Engineer: How does a binder grip a surface where prolines and phenylalanines lie among glutamates and other polar groups? It has to cover nonpolar atoms without stranding polar ones away from water. The target posing this problem is a DUF3237 family protein from Sphingomonadales.

Target sequence: MMRTVQALGTLAIACMATQASAENTDKKEPGAPQTELVFTETVLLGEAIDAGQTPKGGRTIIPITGGTFAGPDMRGQVMPGGWDWQLHLANGCTLVEADYFLKTDDDAIINIVNKGTLCPPETPAEESGFAFLAFTQPVLEAPLGKYEWVNGASFVGTLQPGQGPEGEPAVIIGVYKVK

Starting minibinder, 75 residues: MSRFIKNRKKLGQPMVFVMKLYFYVDQGEVFSEEEAKEIFEIAEEKARKGAAAVQKFLKFYPTLEELYKFLNSKN

Structure prediction before any mutation:
């Protein structure tokens, strides 16, 4: 008992010519991102701990012993007990990764993980001046409520050497919201 | 005695060494010839051990005389 299989027609592969819309093709590129200062920090530093060589390179731990932060809409203290997990590269740059907590004056606890690259000056101070300025990419995590907006924001950071109010070793950090 | 020398045990990593030198010089710290010599010897040892950040710095200030002038350039 024979069943004839019907020969199927040629599968037409539709060549999908994407028809570009001719309507309003005057599309602009996005403008450059802008930044707005959220707060400045003075982060107090403890004595460096040499963690030795790892498969990734030389490692140093810098304890974070306290400090303050302040901006137009948020302010408070840098909580002690965080640290900076540094990686020293063969080219003389150091990768920083600081993980610590901020406590606002109204008792919100905010995590910050701040990553960046510190590199030696490429020119003598007579050409570039003495200012040392590095840029970082901080990520913030805040509780739901007043500060929850930080959880969805992108940030750029600045990092400079500094001193605490009693001359303690410190870094000065600016945290800027991208907008 | 300069704050740099008082804290020399905390000068550890090569990038921190360079960063702190720039910071204290910018603040107008006064360095004696003896302090400059100690700093130069520390820098030379770090560079000899392969510290690239310090090697770059010493290319700019390769002698004790040039380092001394840098250290006191704000005074």
């Amino acid at each position: 008992m024979m069943r004839t299989v019907q020969a199927l027609g040629t599968l037409a592969i539709a060549c999908m010519a994407t028809q570009a819309s001719a309507e309003n093709t005057d599309k602009k590129e996005p403008g450059a991102p802008q930044t707005e200062l959220v707060f400045t920090e003075t982060v107090l530093l403890g004595e460096a701990i040499d963690a030795g060589q790892t498969p990734k390179g030389g490692r140093t731990i810098i304890p974070i012993t306290g400090g303050t932060f302040a901006g137009p809409d948020m302010r408070g203290q840098v909580m002690p007990g965080g640290w900076d997990w540094q990686l020293h590269l063969a080219n003389g740059c150091t990768l920083v990764e600081a993980d610590y907590f901020l406590k606002t004056d109204d008792d919100a606890i905010i995590n910050i993980v701040n990553k960046g690259t510190l590199c030696p000056p490429e020119t003598p101070a007579e050409e570039s001046g003495f200012a040392f300025l590095a840029f970082t990419q901080p990520v913030l995590e805040a509780p739901l409520g007043k500060y929850e907006w930080v959880n969805g924001a992108s940030f750029v950071g600045t990092l400079q050497p500094g001193q605490g109010p009693e001359g303690e070793p410190a870094v000065i950090i600016g945290v800027y919201k991208v907008k | 005695m300069s704050r740099f020398i008082k804290n020399r045990k905390k000068l550890g990593q090569p990038m921190v060494f360079v960063m702190k030198l720039y910071f204290y010089v910018d603040q107008g710290e006064v360095f004696s010839e003896e302090e400059a010599k100690e700093i130069f010897e520390i820098a030379e040892e770090k560079a000899r051990k392969g510290a690239a950040a310090v090697q770059k710095f010493l290319k700019f200030y390769p002698t004790l005389e040039e380092l001394y002038k840098f250290l006191n350039s704000k005074n």

Analyst: The structures are computed, and every statement about binding is a prediction drawn from a modelled interface, not a measurement. Each candidate is compared with the parent sequence, the best design up to that point.

Engineer: Binder Asn7, in helix 1, has no stable contact with the target. What does N7Y do?

Analyst: Predicted affinity is essentially unchanged, so the mutation is not kept. The tyrosine only grazes target Gln163, perhaps too lightly to matter.

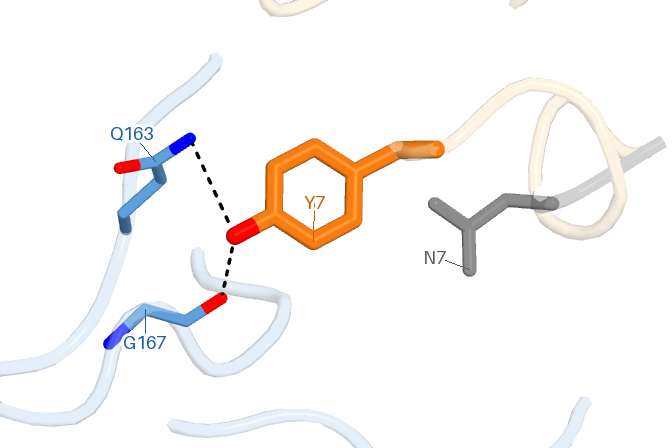
N7Y near target Gln163 and Gly167, with the old side chain gray, the new one orange and target residues blue. Each close-up shows one of several predicted models, with close polar atoms joined by dashes; only those that persist from model to model count as bonds in the text.

Engineer: In helix 5, binder Phe70 rests against target Ala125 and Phe130. What about F70D?

Analyst: Predicted affinity decreases sharply, and the binder can no longer be placed with confidence. A short carboxylate is probably a poor substitute for a ring against these nonpolar partners.

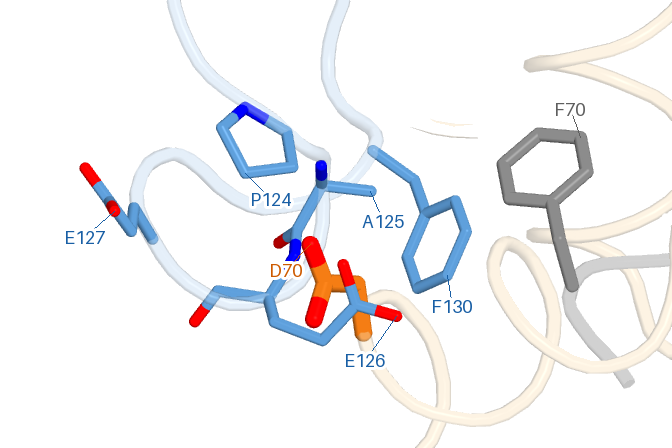
F70D laid onto the earlier design's pose, with target Ala125, Phe130 and nearby residues.

Engineer: Binder Tyr61, in a loop, hydrogen-bonds to the backbone of target Ala125 and to target Glu126, which it also lies against. How does Y61S fare?

Analyst: There is a large decrease in predicted affinity, with no reliable pose. Serine keeps a hydroxyl but presumably cannot hold it out far enough to reach those partners.

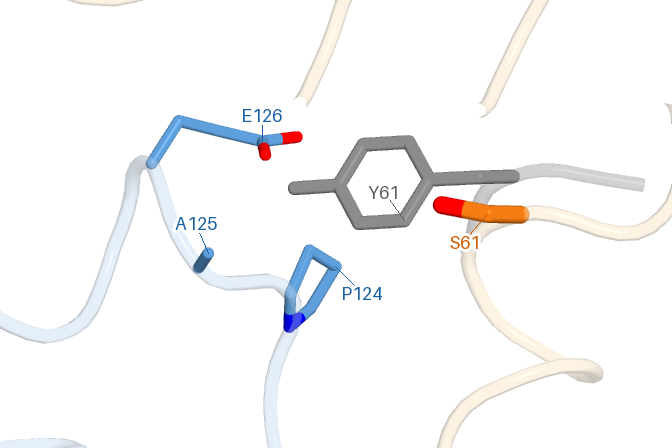
Y61S beside target Pro124, Ala125 and Glu126.

Engineer: F23Y adds a hydroxyl to binder Phe23, which meets target Pro161 from helix 2. What follows?

Analyst: Predicted affinity increases, and this candidate becomes the parent sequence. The tyrosine still meets target Pro161 and extends to Gly162 and Gln163. It likely preserves the fit of ring against proline while offering a polar tip to the more polar stretch beyond.

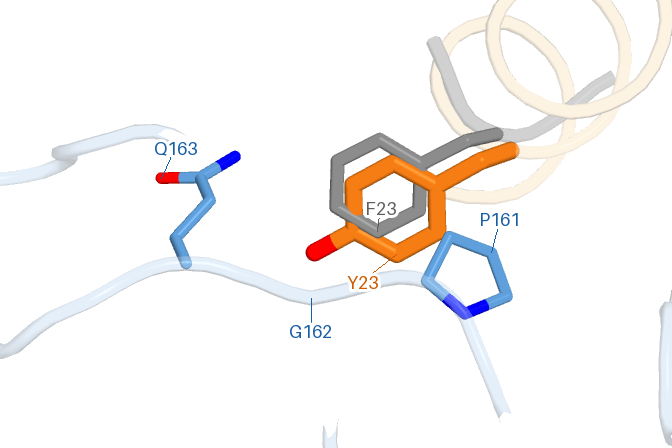
F23Y with target Pro161, Gly162 and Gln163.

Engineer: With F23Y in place, binder Asn7 still lacks a steady partner. What does N7Y do in this background?

Analyst: Here predicted affinity increases, so the parent sequence now carries both mutations. The tyrosine makes no persistent target contact, leaving the gain unexplained. The same mutation can evidently fare differently in different backgrounds.

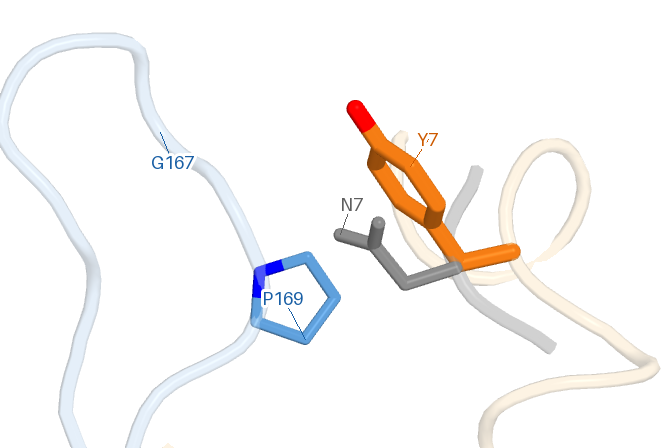
N7Y near target Gly167 and Pro169.

Engineer: Binder Asp26, in helix 2, currently touches target Phe130 and Ala131. What if D26E lengthens it?

Analyst: Predicted affinity decreases, and aspartate stays. Glutamate has the same charge and touches the same residues, so the contacts offer no clear cause. Its extra flexibility may carry a cost.

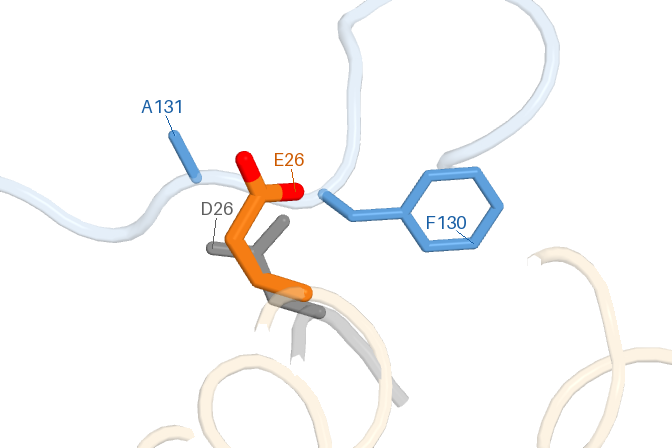
D26E alongside target Phe130 and Ala131.

Engineer: From helix 4, binder Ala53 sits against target Gly92 and Pro120. How does A53S compare?

Analyst: The mutation decreases predicted affinity. Serine keeps both neighbors, but its hydroxyl may give up water there without gaining a hydrogen bond in return.

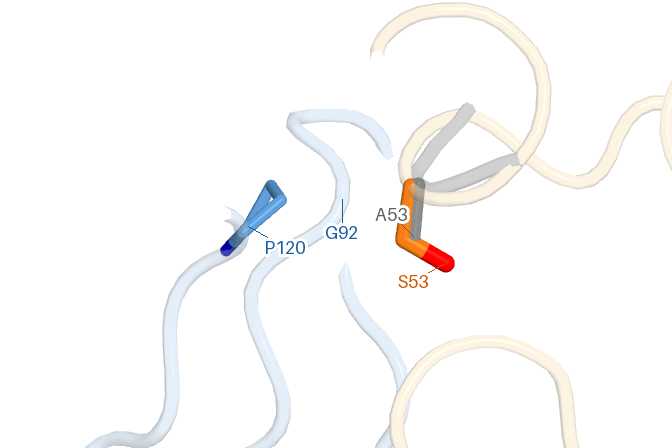
A53S with target Gly92 and Pro120.

Engineer: Binder Met15, in helix 2, lies among target Thr94, Leu118, Cys119, Pro120 and Phe132. What happens with M15Y?

Analyst: Predicted affinity decreases greatly. Tyrosine touches the same residues, but contacts shift elsewhere. Binder Lys20 and Tyr22 pick up target Pro161 and Phe132, respectively, while binder Gln13, Lys56 and Ser73 lose their packing against target His88, Pro120 and Phe130. A rigid ring may displace the binder where flexible methionine adapts to the surface.

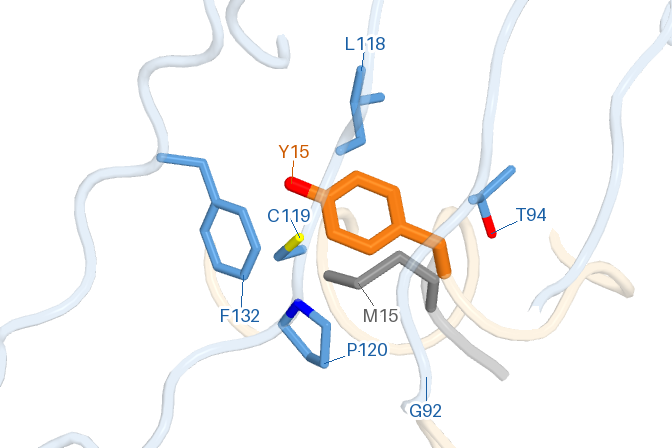
M15Y among target Thr94, Leu118, Cys119, Pro120 and Phe132.

Engineer: Back at binder Ala53, next to target Gly92 and Pro120, what does A53L give?

Analyst: A steep decrease in predicted affinity, and no trustworthy placement of the binder. Leucine is probably too bulky. Together with the serine result, this suggests a close approach suited to a small, nonpolar side chain.

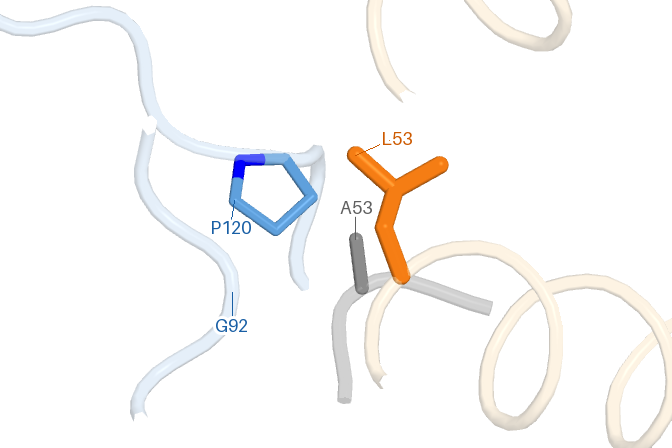
A53L with target Gly92 and Pro120.

Engineer: Binder Phe60, also in helix 4, lies along target Glu122, Thr123 and Pro124. What is the effect of F60Q?

Analyst: Predicted affinity decreases by a wide margin, and the bound pose becomes uncertain. Even polar residues expose carbon surfaces, and a broad ring likely covers this stretch better than an amide can.

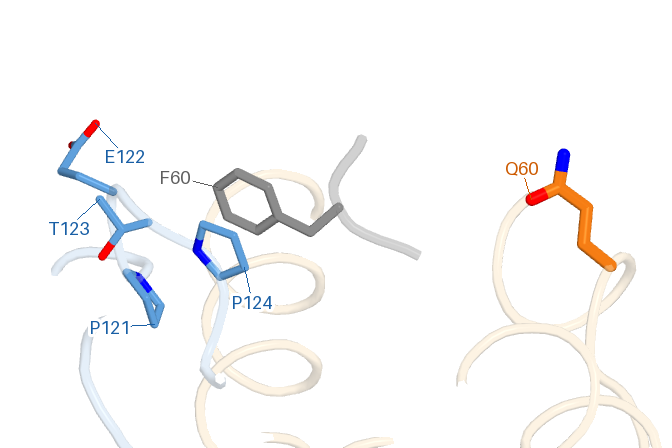
F60Q laid onto the earlier design's pose, with target Pro121 through Pro124.

Engineer: In helix 2, binder Met19 contacts target Phe132 and Pro161. How about M19F?

Analyst: This candidate shows a large decrease in predicted affinity. The ring keeps both partners and adds target Gln160, yet binder Met15 loses target Leu118 and binder Ser73 loses target Phe130. The added bulk may disturb the surrounding fit.

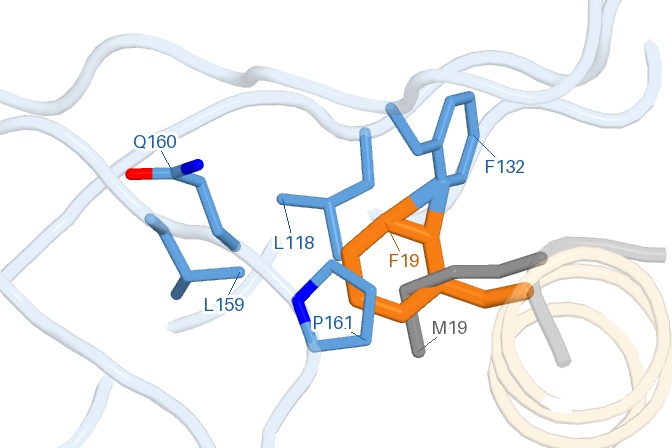
M19F near target Leu118, Phe132, Gln160 and Pro161.

Engineer: In the parent sequence, the binder's loop residue Gln13 hydrogen-bonds to target Gln86 and Thr94 and leans on His88. What comes of Q13S?

Analyst: Predicted affinity increases greatly, and Q13S joins F23Y and N7Y in the parent sequence. Serine keeps the bond to target Gln86 and touches target Thr60. In helix 1, binder Arg3 gains a hydrogen bond to target Gln163, and binder Tyr7 settles against target Gly167 and Glu168. Binder Lys56 and Ser73 give up packing with target Pro120 and Phe130. The shorter side chain may let helix 1 seat more closely, outweighing those losses.

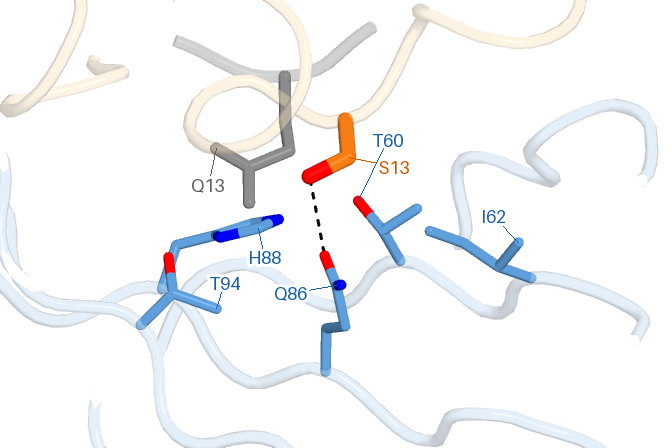
Q13S among target Thr60, Ile62, Gln86, His88 and Thr94.

Engineer: Binder Met15 still touches target Thr94, Leu118, Cys119, Pro120 and Phe132. Where does M15E lead?

Analyst: To a sharp decrease in predicted affinity. Glutamate loses target Phe132, and binder Phe60 loses a contact with target Pro121. Placing a charge in this mostly nonpolar patch is probably costly. Given the tyrosine result, both shape and polarity seem to matter.

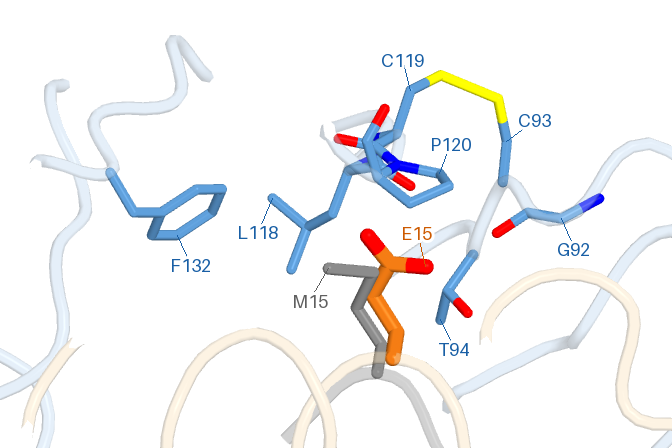
M15E among target Thr94, Leu118, Cys119, Pro120 and Phe132.

Engineer: Binder Asp26 now rests against target Phe130 alone. What does D26V do?

Analyst: Predicted affinity decreases strongly. Valine keeps that contact, but binder Arg3 loses its bond to target Gln163, and binder Lys9 loses both its packing with target Glu47 and its backbone hydrogen bond to target Ala48. The local contacts do not explain these changes. Since glutamate also falls short, the position may prefer a side chain both short and polar.

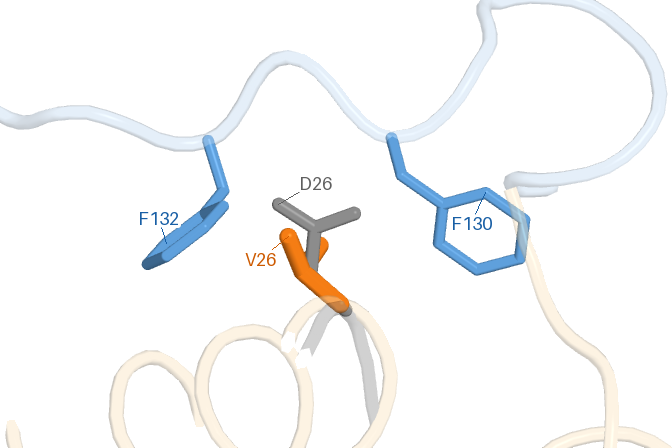
D26V with the old binder laid onto the new pose, beside target Phe130 and Phe132.

Engineer: Binder Tyr61 hydrogen-bonds to target Glu126 and the backbone of target Ala125. How does Y61Q turn out?

Analyst: The decrease in predicted affinity is large. Glutamine finds no lasting partner, while binder Tyr22 loses target Ala125 and binder Phe60 loses target Pro121. As with serine, a polar group seems insufficient without the ring to position it.

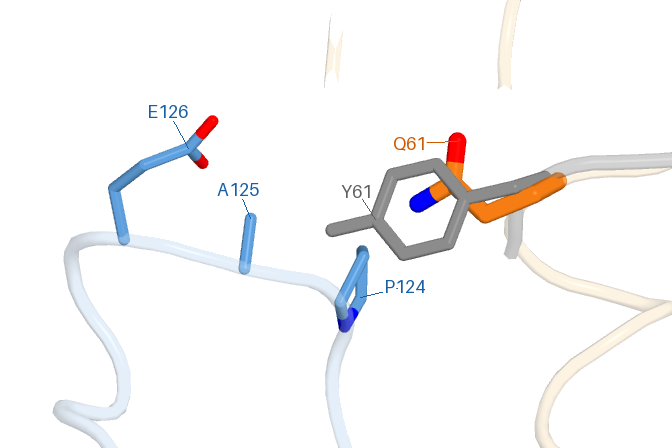
Y61Q beside target Pro124, Ala125 and Glu126.

Engineer: Which design is best overall?

Analyst: The one combining N7Y, Q13S and F23Y. Its predicted affinity increases greatly over the start, and its interface is modelled with confidence.

Final sequence: MSRFIKYRKKLGSPMVFVMKLYYYVDQGEVFSEEEAKEIFEIAEEKARKGAAAVQKFLKFYPTLEELYKFLNSKN

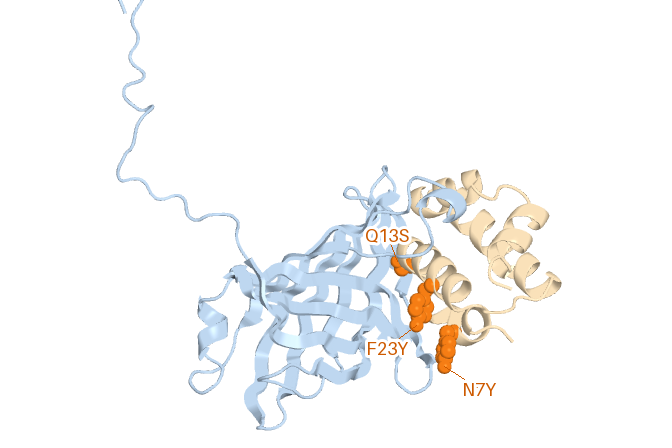
The whole final complex, with the target pale blue, the binder pale orange and side chains that differ from the start as orange spheres.

Engineer: What does this target want from a binder?

Analyst: The predictions favor aromatic side chains along the target stretch from Pro121 to Phe130: binder Phe60 and Phe70 for packing, and binder Tyr61 for hydrogen bonds at the end of a ring. Around target Phe132, they favor flexible, nonpolar methionines at binder positions 15 and 19. Binder Tyr22 and Val25 also cover target Phe130, and binder Lys56 forms a salt bridge with target Glu122, though no candidate tests these.

Elsewhere on the binder, they favor small, polar Ser13, small, nonpolar Ala53, short, acidic Asp26, and the hydroxyl-tipped ring of Tyr23. Binder Tyr7 helps once F23Y is present. They disfavor trading the binder's rings at 60, 61 and 70 for smaller polar groups, putting rings at 15 or 19, placing a negative charge at 15, adding bulk or a hydroxyl at 53, and using glutamate or valine at 26.